Interviewer: The target is an Rrf2 family transcriptional regulator from Corynebacterium, and the binder is an antibody Fv, with residues numbered sequentially along each chain.
Target sequence: MHVTRFSDLGLRIIMTCGAGRDARHTVKSLSEDIAAPATHVAKVVARLGELGLVSNTRGRGGGVSLSDKAYSWRLGDVLRELEGQGPLVDCFDPPCPFAAANCLLERKLAAAQEAFFAALDDTTIGELVTSAPAPAQGFLGMPRIVG
Starting VH and VL, the first incumbent: VH: QVQLQESGPGLVAPSQSLSITCTVSGFSLQNYGFNWVRQPPGKGLEWLGMIPTDGTAFYNSALKSRLSISKDNSKSQVFLKMNSLHTDDTARYYCARGEAPVMKYWGQGTTVTVSS VL: DIVLTQSPASLSASVGETVTITCRASGNIKGRVAWYQQKQGKSPQLLVYYASLLEDGVPSRFSGSGSGTQYSLKINSLQPDDFGSYYCQHNDRIHTFGGGTKLEIK

In silico complex, binder last:
């Protein structure tokens, strides 16, 4: 099982913005820092903005930053939104003969999927970004934000 | 601005099928999951199911055999179908945007009465 | 599946009073609780998420609290606009609602 490239990029953007909270980022600078195409970064930033996890302010002095609300979000919920909660198996395409029979396999896979996200629900984005190693912050080293 | 609008048949006979459409505007439908929730007169909210961004819906286990949720991204519409209606399916039906953790944006709801 | 039990089912109070509504879960839901307000004839509106965080635009007289299986919504200094129904909700892939609490003006 793999986190999608879209979600992986979303998490990297969140970590990068959180690590350099005092600096504003741009799609261009994030593309360079993460070594990902600017078009992909732009799409993920737009999605994170729609979710309210980042602010993307255009114009002079603008940029991409974590929203204050993002710090309270649980990591599991961020991934639920980025990955989606679609079932691991689709009992209706192709049709499964057991779909209407309350299938045990479907229930077990659904429970396993939820357990994956639930394991991440004990960690907030705020906890994640404040625990980041200080060396990763380089010249713009983010002060450790306590409490 | 984010807007959701349900439209449905109003009155349906028992044993027939119910179809409700949620038309959305102010955002790209393909980027969000959508829920269906109903509320019988004078009663509480009951979650029916959702369609995630990938389009593979899942349902309240008690109602699963009678429900179908689908969407058309190009029309900005989400659909609820319920088969084999009973009079206790009489309710106000809502669509709501959100996969997790909450449902922040709701339509006005549409009332469906199941009666002979 | 998690079951949410709200109490009381109905409550009468006067403007200016403080009320508390409770939500008990059948298992530990680890603070994954939201509260919704539904005014007569209107759609539900989100008030609180993650047990205690206020949604934008919600007055600070609303507060949520709790942990484990016990959660509550407190409304200080009731205003005329606060009367209606209140629902707790939990999400763990499916959404589960409590039975609701109707708050009526005395």
């Amino acid at each position: 099982m793999h986190v999608t490239r879209f979600s992986d990029l979303g998490l990297r953007i969140i970590m990068t913005c959180g690590a350099g909270r005092d600096a504003r980022h741009t799609v261009k600078s994030l593309s360079e820092d993460i070594a990902a195409p600017a078009t992909h970064v732009a799409k993920v930033v737009a999605r994170l903005g729609e979710l309210g996890l980042v602010s993307n302010t255009r114009g002079r002095g603008g940029g991409v930053s974590l929203s204050d609300k993002a710090y309270s979000w649980r990591l599991g919920d961020v991934l639920r939104e980025l990955e989606g909660q679609g079932p691991l198996v689709d009992c209706f395409d192709p049709p499964c003969p057991f779909a209407a029979a309350n299938c045990l396999l479907e229930r077990k896979l659904a429970a396993a999927q939820e357990a994956f996200f639930a394991a991440l629900d004990d960690t907030t984005i705020g906890e994640l970004v404040t625990s980041a190693p200080a060396p990763a912050q380089g010249f713009l080293g983010m002060p450790r934000i306590v409490g | 601005q984010v807007q959701l609008q349900e439209s449905g048949p109003g009155l349906v006979a028992p044993s027939q099928s119910l179809s409700i459409t949620c038309t959305v505007s102010g955002f790209s439908l393909q980027n969000y999951g959508f829920n269906w929730v109903r509320q019988p007169p004078g009663k509480g909210l009951e979650w029916l199911g959702m369609i995630p961004t990938d389009g593979t819906a899942f349902y309240n286990s008690a109602l699963k055999s009678r429900l179908s949720i689908s969407k058309d991204n190009s029309k900005s519409q989400v659909f609820l179908k319920m088969n084999s209606l009973h009079t206790d399916d009489t309710a106000r039906y809502y669509c709501a945007r959100g996969e997790a953790p909450v449902m922040k944006y709701w339509g006005q709801g549409t009332t469906v009465t199941v009666s002979s | 599946d998690i079951v949410l039990t709200q109490s009381p089912a109905s409550l009468s109070a006067s403007v200016g009073e403080t009320v508390t509504i409770t939500c008990r879960a059948s298992g530990n839901i680890k603070g994954r609780v939201a509260w919704y307000q539904q005014k007569q004839g209107k759609s539900p509106q989100l008030l609180v998420y993650y047990a205690s965080l206020l949604e934008d635009g919600v007055p600070s007289r609303f507060s949520g609290s709790g942990s484990g299986t016990q959660y509550s919504l407190k409304i200080n200094s009731l205003q005329p606009d606060d009367f209606g129904s209140y629902y707790c909700q939990h999400n763990d892939r499916i959404h589960t609602f409590g039975g609701g609490t109707k708050l009526e003006i005395k």

Designer: Everything that follows is computed, not measured: the structures are models, and each verdict on binding is a model's own judgement of the interface.

Interviewer: The first mutant carries three VH replacements, N31S, T53Y and E99N. In the incumbent, N31 hydrogen-bonds to the target's R47 and E50, T53 sits loosely near the target's G84, and E99 rests on G84 and hydrogen-bonds to Q85. Is this mutant predicted to bind the target more strongly?

Designer: No, it is predicted to bind far more weakly, so the incumbent stays. The model finds no placement it trusts, which leaves no new contacts to read. Tyrosine is much bulkier than threonine and may not fit beside G84, but three replacements came together and none can be singled out.

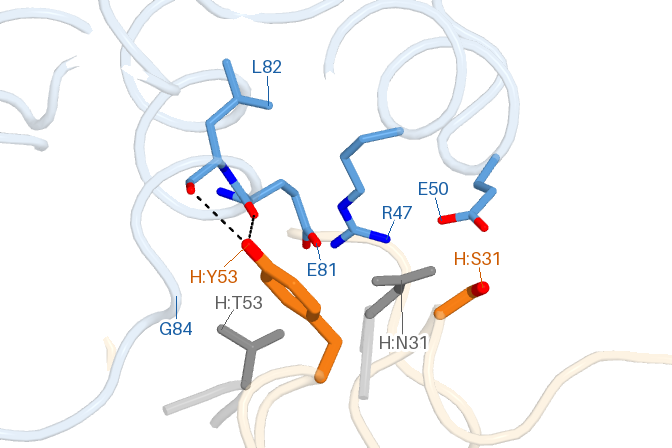
VH T53Y and N31S near the target's R47, E50 and G84, with old side chains in gray, new ones in orange and target residues in blue. These views use one predicted model apiece and draw its polar contacts as dashes; the text goes by what most predictions agree on, which may be fewer bonds.

Interviewer: Next, two VL replacements on the same incumbent, K30I and Y50K. The backbone of K30 hydrogen-bonds to the target's R74, while Y50 lies against W73, R74 and D77 and hydrogen-bonds to the last two. Claim: this mutant is a better binder than the incumbent. Agree or disagree?

Designer: Disagree; it is predicted to bind far worse, and the incumbent is kept. Again the pose is unreliable. Y50K trades an aromatic ring for a positive charge close to the target's R74, which probably repels it. K30I may contribute too.

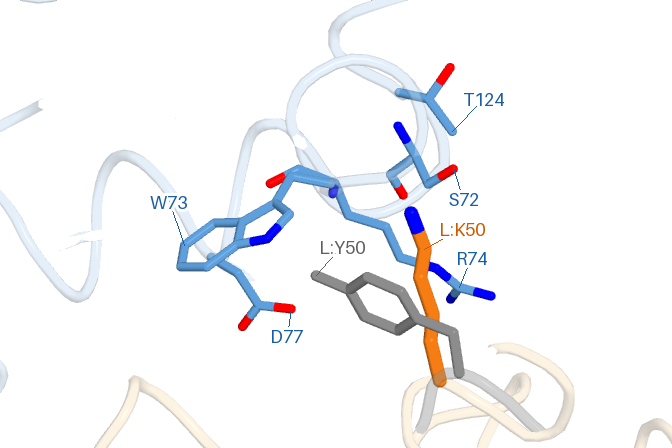
VL Y50K laid onto the incumbent's pose, with the target's S72, W73, R74 and D77.

Interviewer: Now VH T53Y alone, replacing the threonine that sits loosely near the target's G84. Is this mutant worth pursuing for binding?

Designer: No, the prediction is far worse, and the incumbent holds its place. The model cannot settle the complex. This isolates T53Y: it is enough by itself to spoil the predicted binding, so the first mutant's failure needn't be blamed on N31S or E99N. Size is the likely problem.

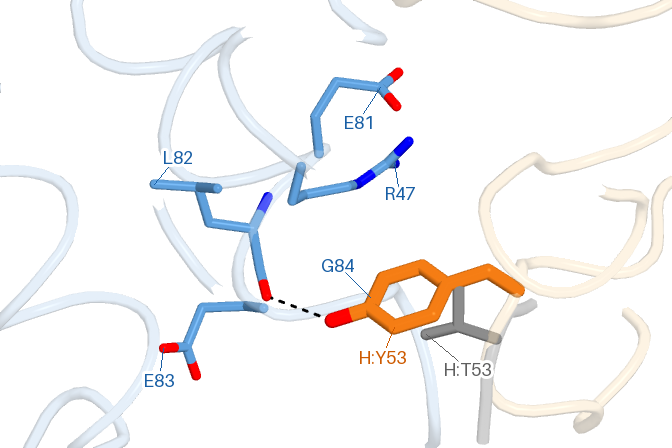
VH T53Y, with the target's R47, E81, L82, E83 and G84.

Interviewer: Then VH F58H with VL K30S. F58 packs against the target's P87, and K30 still offers its backbone to R74. Is this mutant predicted to bind more strongly?

Designer: No, it is predicted to bind much more weakly, and the incumbent remains. No dependable pose emerges. Histidine is more polar than phenylalanine, so it may suit P87 less well, though the pair can't be separated.

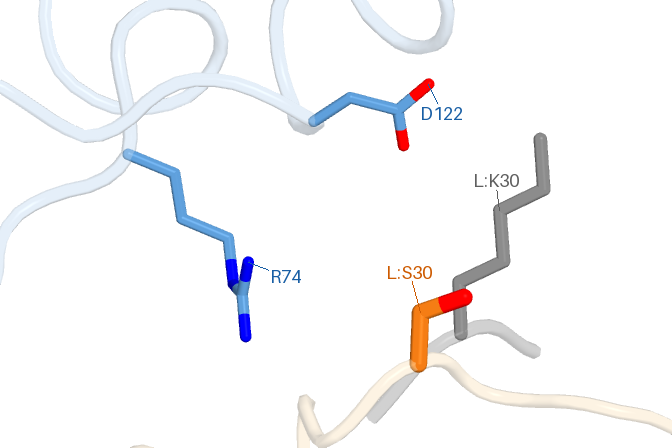
VL K30S, with the target's R74 and D122.

Interviewer: Two VH replacements follow, Y32M and D54L. Y32 packs on the target's E50, and D54 is only loosely near G86. Is this mutant a better binder than the incumbent, agree or disagree?

Designer: Disagree; the model expects far worse binding, so nothing is carried forward. It can't place the mutant with confidence. Both replacements put a greasy side chain where a more polar one had been, which may suit these surroundings poorly. Which one matters more is unknown.

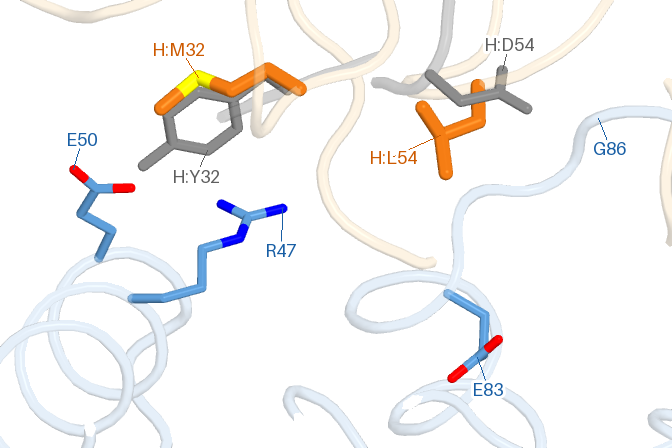
VH D54L and Y32M, with the target's R47, E50, E83 and G86.

Interviewer: Next come VH N31S, VL G31D and VL L53T together. N31 bonds to the target's R47 through its backbone and also to E50. VL G31 is loosely near R74, and VL L53 is loosely near S72. Is this mutant worth pursuing?

Designer: Yes, it is predicted to bind better, and all three replacements are carried into a new incumbent. S31 keeps the backbone bond to R47 but loses the one to E50. D31 and T53 on VL still make only loose contact. Elsewhere, VH M50 now reaches Q85 and VH T53 reaches G84. D31 places a negative charge near the positive R74, which may help, but the trio shares the credit.

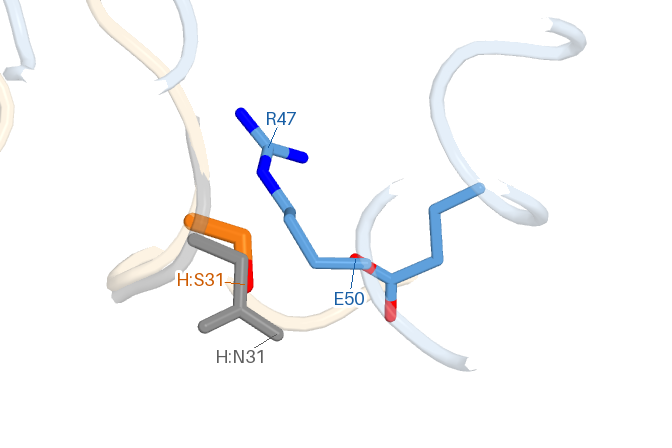
VH N31S, with the target's R47 and E50.

Interviewer: On that new incumbent, VH A57P, VH G98R and VL R32G. A57 is loosely near the target's F92 and G98 near E81, while VL R32 forms salt bridges with D77 and D121. Is this mutant predicted to bind more strongly?

Designer: No, the prediction is much weaker binding, and the incumbent is unchanged. The modelled pose can't be relied on. R32G removes the positive charge that faced two target acids, a plausible cause, but the other two replacements may share the blame.

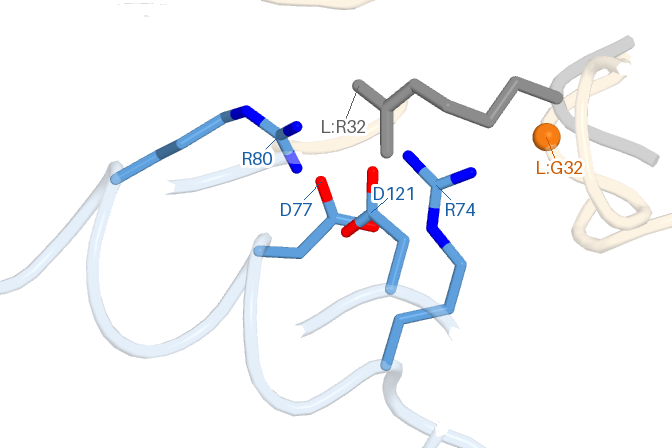
VL R32G, with the target's R74, D77, R80 and D121.

Interviewer: A single replacement now, VL D31F, at the aspartate loosely near the target's R74. A better binder than the incumbent: agree or disagree?

Designer: Disagree; it is predicted to be far worse, so D31 stays. The model gives no trustworthy placement. Phenylalanine drops the negative charge near R74 and adds bulk, and either could hurt.

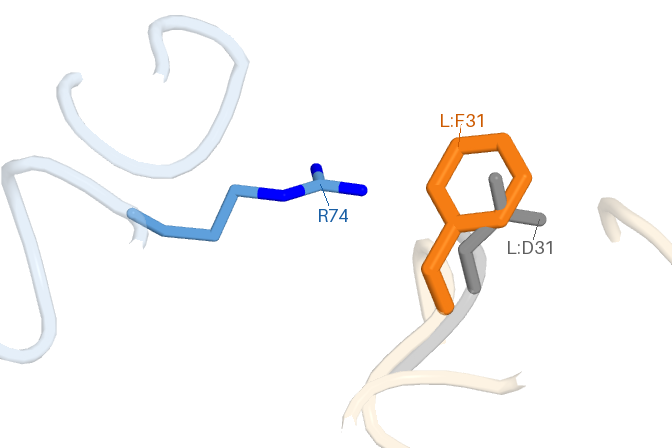
VL D31F laid onto the incumbent's pose, with the target's R74.

Interviewer: Then VH G98K, VL R32Y and VL R93K. G98 is loosely near the target's E81, R32 pairs with D77 and D121, and R93 packs on P87 and hydrogen-bonds to Q113. Worth pursuing?

Designer: No, the predicted binding is far worse, and the incumbent stands. Its pose is too uncertain to interpret. Tyrosine at VL position 32 can't supply arginine's positive charge to the two acids, which may be part of it, but the three came together.

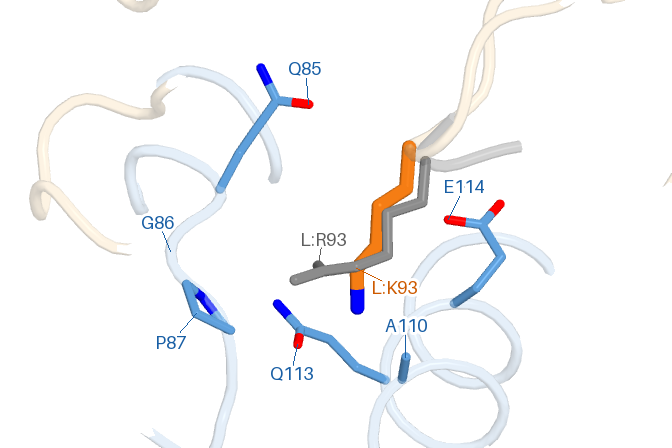
VL R93K laid onto the incumbent's pose, with the target's P87, A110, Q113 and E114.

Interviewer: VH G98L alone, at the glycine loosely near the target's E81. Is it predicted to bind more strongly?

Designer: No, it is predicted to bind more weakly, so G98 remains. This time there is a pose to read. L98 makes only loose contact with E81 and Q85, while VH M50 loses Q85 and VH K64 loses its bond to A99. A bulky, greasy side chain probably gains little beside polar residues.

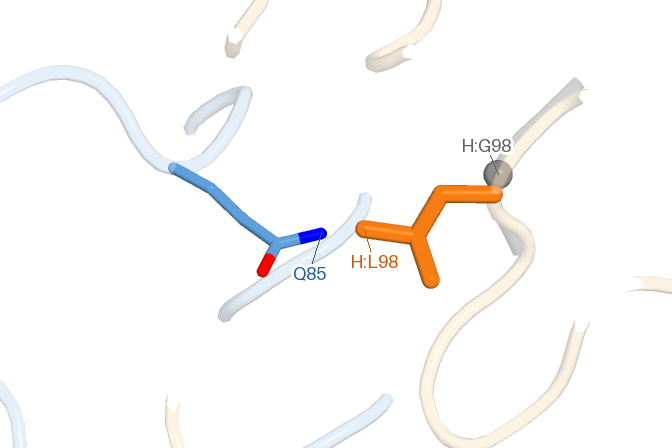
VH G98L, with the target's Q85.

Interviewer: Two VH replacements, Y32F and D54S. Y32's side chain now hydrogen-bonds to the backbone of the target's E50, and D54 is loosely near G86 and P87. Agree or disagree that this mutant is the better binder?

Designer: Agree; it is predicted to bind better, and both replacements join the incumbent. F32 gives up that hydrogen bond but packs on E50, and S54 forms a backbone-to-backbone bond with G84. Elsewhere, VH E99 gains a salt bridge with K69. Small, polar serine may suit the loop around G84 to P87, though the pair isn't separated.

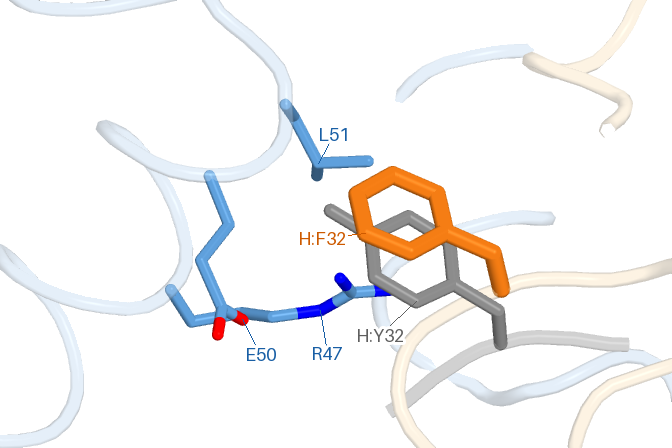
VH Y32F, with the target's R47, E50 and L51.

Interviewer: On this incumbent, VH S31W and E99I. S31 bonds to the target's R47 through its backbone and also to E50. E99 pairs with K69 and packs on W73. Worth pursuing?

Designer: No, the model predicts worse binding, and the incumbent stays. W31 packs on F6 and R47 and keeps the backbone bond, and I99 still touches W73. But the bond to E50 and the salt bridge with K69 are gone. Isoleucine has no charge to offer K69, a likely part of the loss.

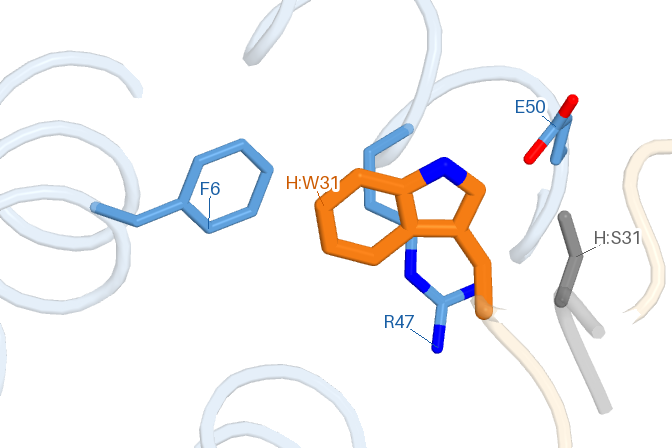
VH S31W, with the target's F6, R47 and E50.

Interviewer: VH A100G alone. A100 packs on the target's D77 and E81, and its backbone hydrogen-bonds to E81. Is this mutant predicted to bind more strongly?

Designer: Yes, it is predicted to bind more strongly, and G100 is carried forward. The backbone bond to E81 survives while the packing goes. The contacts alone don't explain a gain; perhaps the smaller residue eases a tight spot.

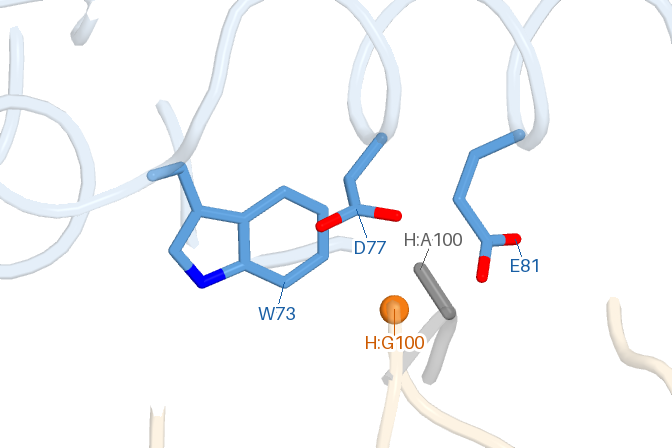
VH A100G, with the target's W73, D77 and E81.

Interviewer: Next, VH T56G, VL R32H and VL D92K. T56 packs on the target's P87, R32 pairs with D77 and D121, and D92 is loosely near E114. Better than the incumbent: agree or disagree?

Designer: Disagree; it is predicted to be worse, and none of the three is kept. G56 touches P87 only loosely. H32 hydrogen-bonds to D77 and packs on R74 and D121, while K92 gains a salt bridge with D121. Histidine usually carries less positive charge than arginine, so R32H may outweigh K92's gain, but that is not isolated.

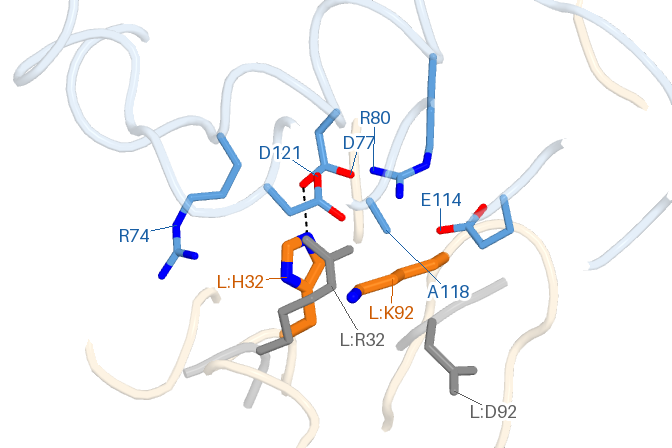
VL R32H and D92K, with the target's D77, R80, E114 and D121.

Interviewer: VL K30E alone, at a lysine that has no steady contact with the target in this incumbent. Worth pursuing?

Designer: No, the prediction is far worse, so K30 stays. E30 comes only loosely near R74, an attractive pairing on paper. The contacts don't explain so large a drop.

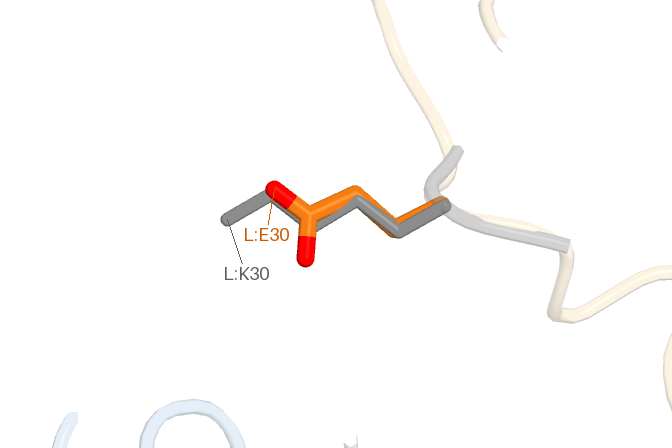
VL K30E, with no target residue close enough to be drawn.

Interviewer: Then VH E99Q with VL R93Y. E99 pairs with the target's K69 and packs on W73, and R93 pairs with E106. Is this mutant predicted to bind more strongly?

Designer: No, it is predicted to bind more weakly, and the incumbent is retained. Q99's side chain bonds to the backbone of L51, and Y93 packs on A110 and E114. Both new side chains are neutral, so two salt bridges vanish, which probably costs more than the new contacts return.

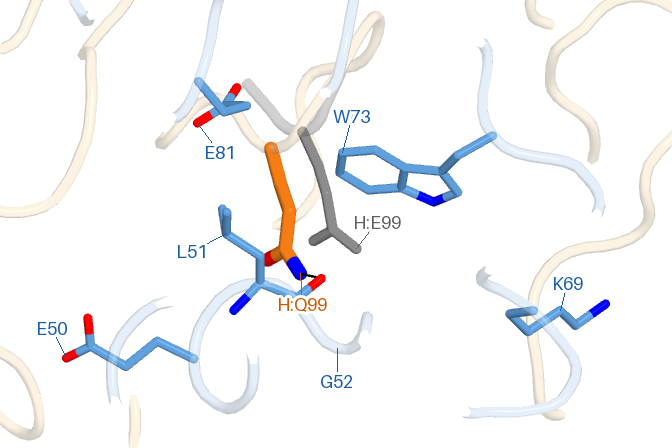
VH E99Q, with the target's L51, K69 and W73.

Interviewer: VH S54T, VL R32K and VL Y50I. S54 shares a backbone-to-backbone bond with the target's G84, R32 pairs with D77 and D121, and Y50 packs on S72, W73, R74 and D77 and bonds to the last two. Agree or disagree that this mutant binds better?

Designer: Disagree; far worse binding is predicted, and the incumbent stands. The model offers no pose worth reading. Lysine keeps the positive charge, so charge loss at position 32 can't be the reason. Y50I loses both the aromatic ring and the hydroxyl, a likelier one, though unproven in this trio.

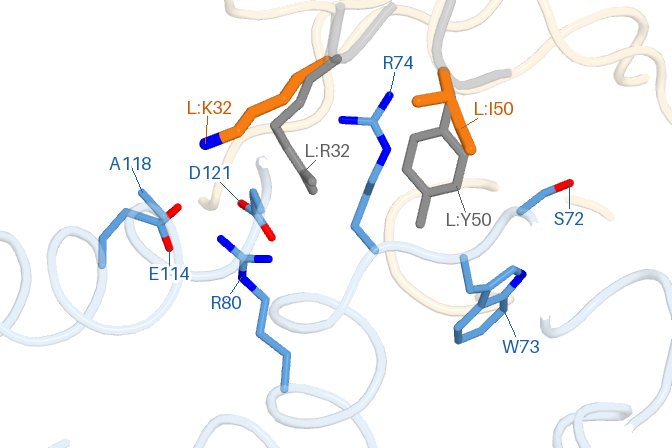
VL Y50I and R32K laid onto the incumbent's pose, with the target's W73, R74 and D121.

Interviewer: So which design is the best overall?

Designer: The A100G mutant, which carries VH N31S, Y32F, D54S and A100G, plus VL G31D and L53T. It is predicted to bind far better than the start, with a confidently modelled interface.
Best VH and VL: VH: QVQLQESGPGLVAPSQSLSITCTVSGFSLQSFGFNWVRQPPGKGLEWLGMIPTSGTAFYNSALKSRLSISKDNSKSQVFLKMNSLHTDDTARYYCARGEGPVMKYWGQGTTVTVSS VL: DIVLTQSPASLSASVGETVTITCRASGNIKDRVAWYQQKQGKSPQLLVYYASTLEDGVPSRFSGSGSGTQYSLKINSLQPDDFGSYYCQHNDRIHTFGGGTKLEIK

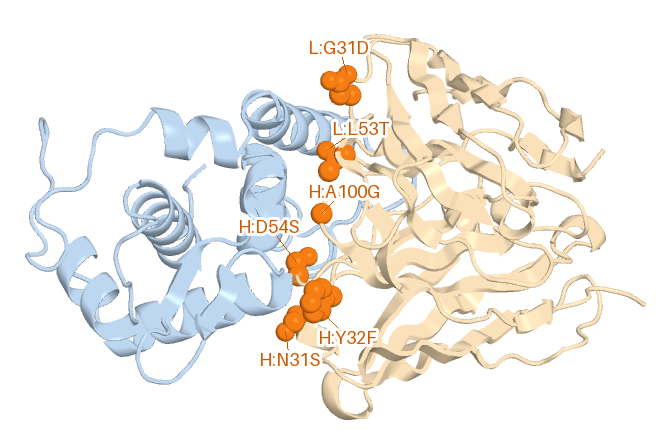
The whole complex, with the target in pale blue, the binder in pale orange and the side chains that differ from the start as orange spheres.

Interviewer: What does this target want from a binder?

Designer: The predictions favor charge pairing around a close-fitting core. On VH, keep an acid at position 99 for the target's K69; every mutant that lost it fell, always in company. Keep position 31 small and polar, and position 32 aromatic against E50. Near G84, T53 should stay small, since tyrosine alone was ruinous; serine suits position 54. Glycine is favored at position 100, and at 98, where leucine alone hurt.

On VL, Y50 wants its aromatic ring and hydroxyl over W73, R74 and D77, and R32 wants to stay arginine between D77 and D121. R93 is best kept for E106. The evidence for these three comes only from combined replacements. D31 and K30 should also stay, as D31F and K30E each failed alone, the latter for reasons the contacts don't show.

Avoid bulk beside G84, greasy side chains among the polar residues, and neutral replacements for the charges that meet K69, D77 and D121.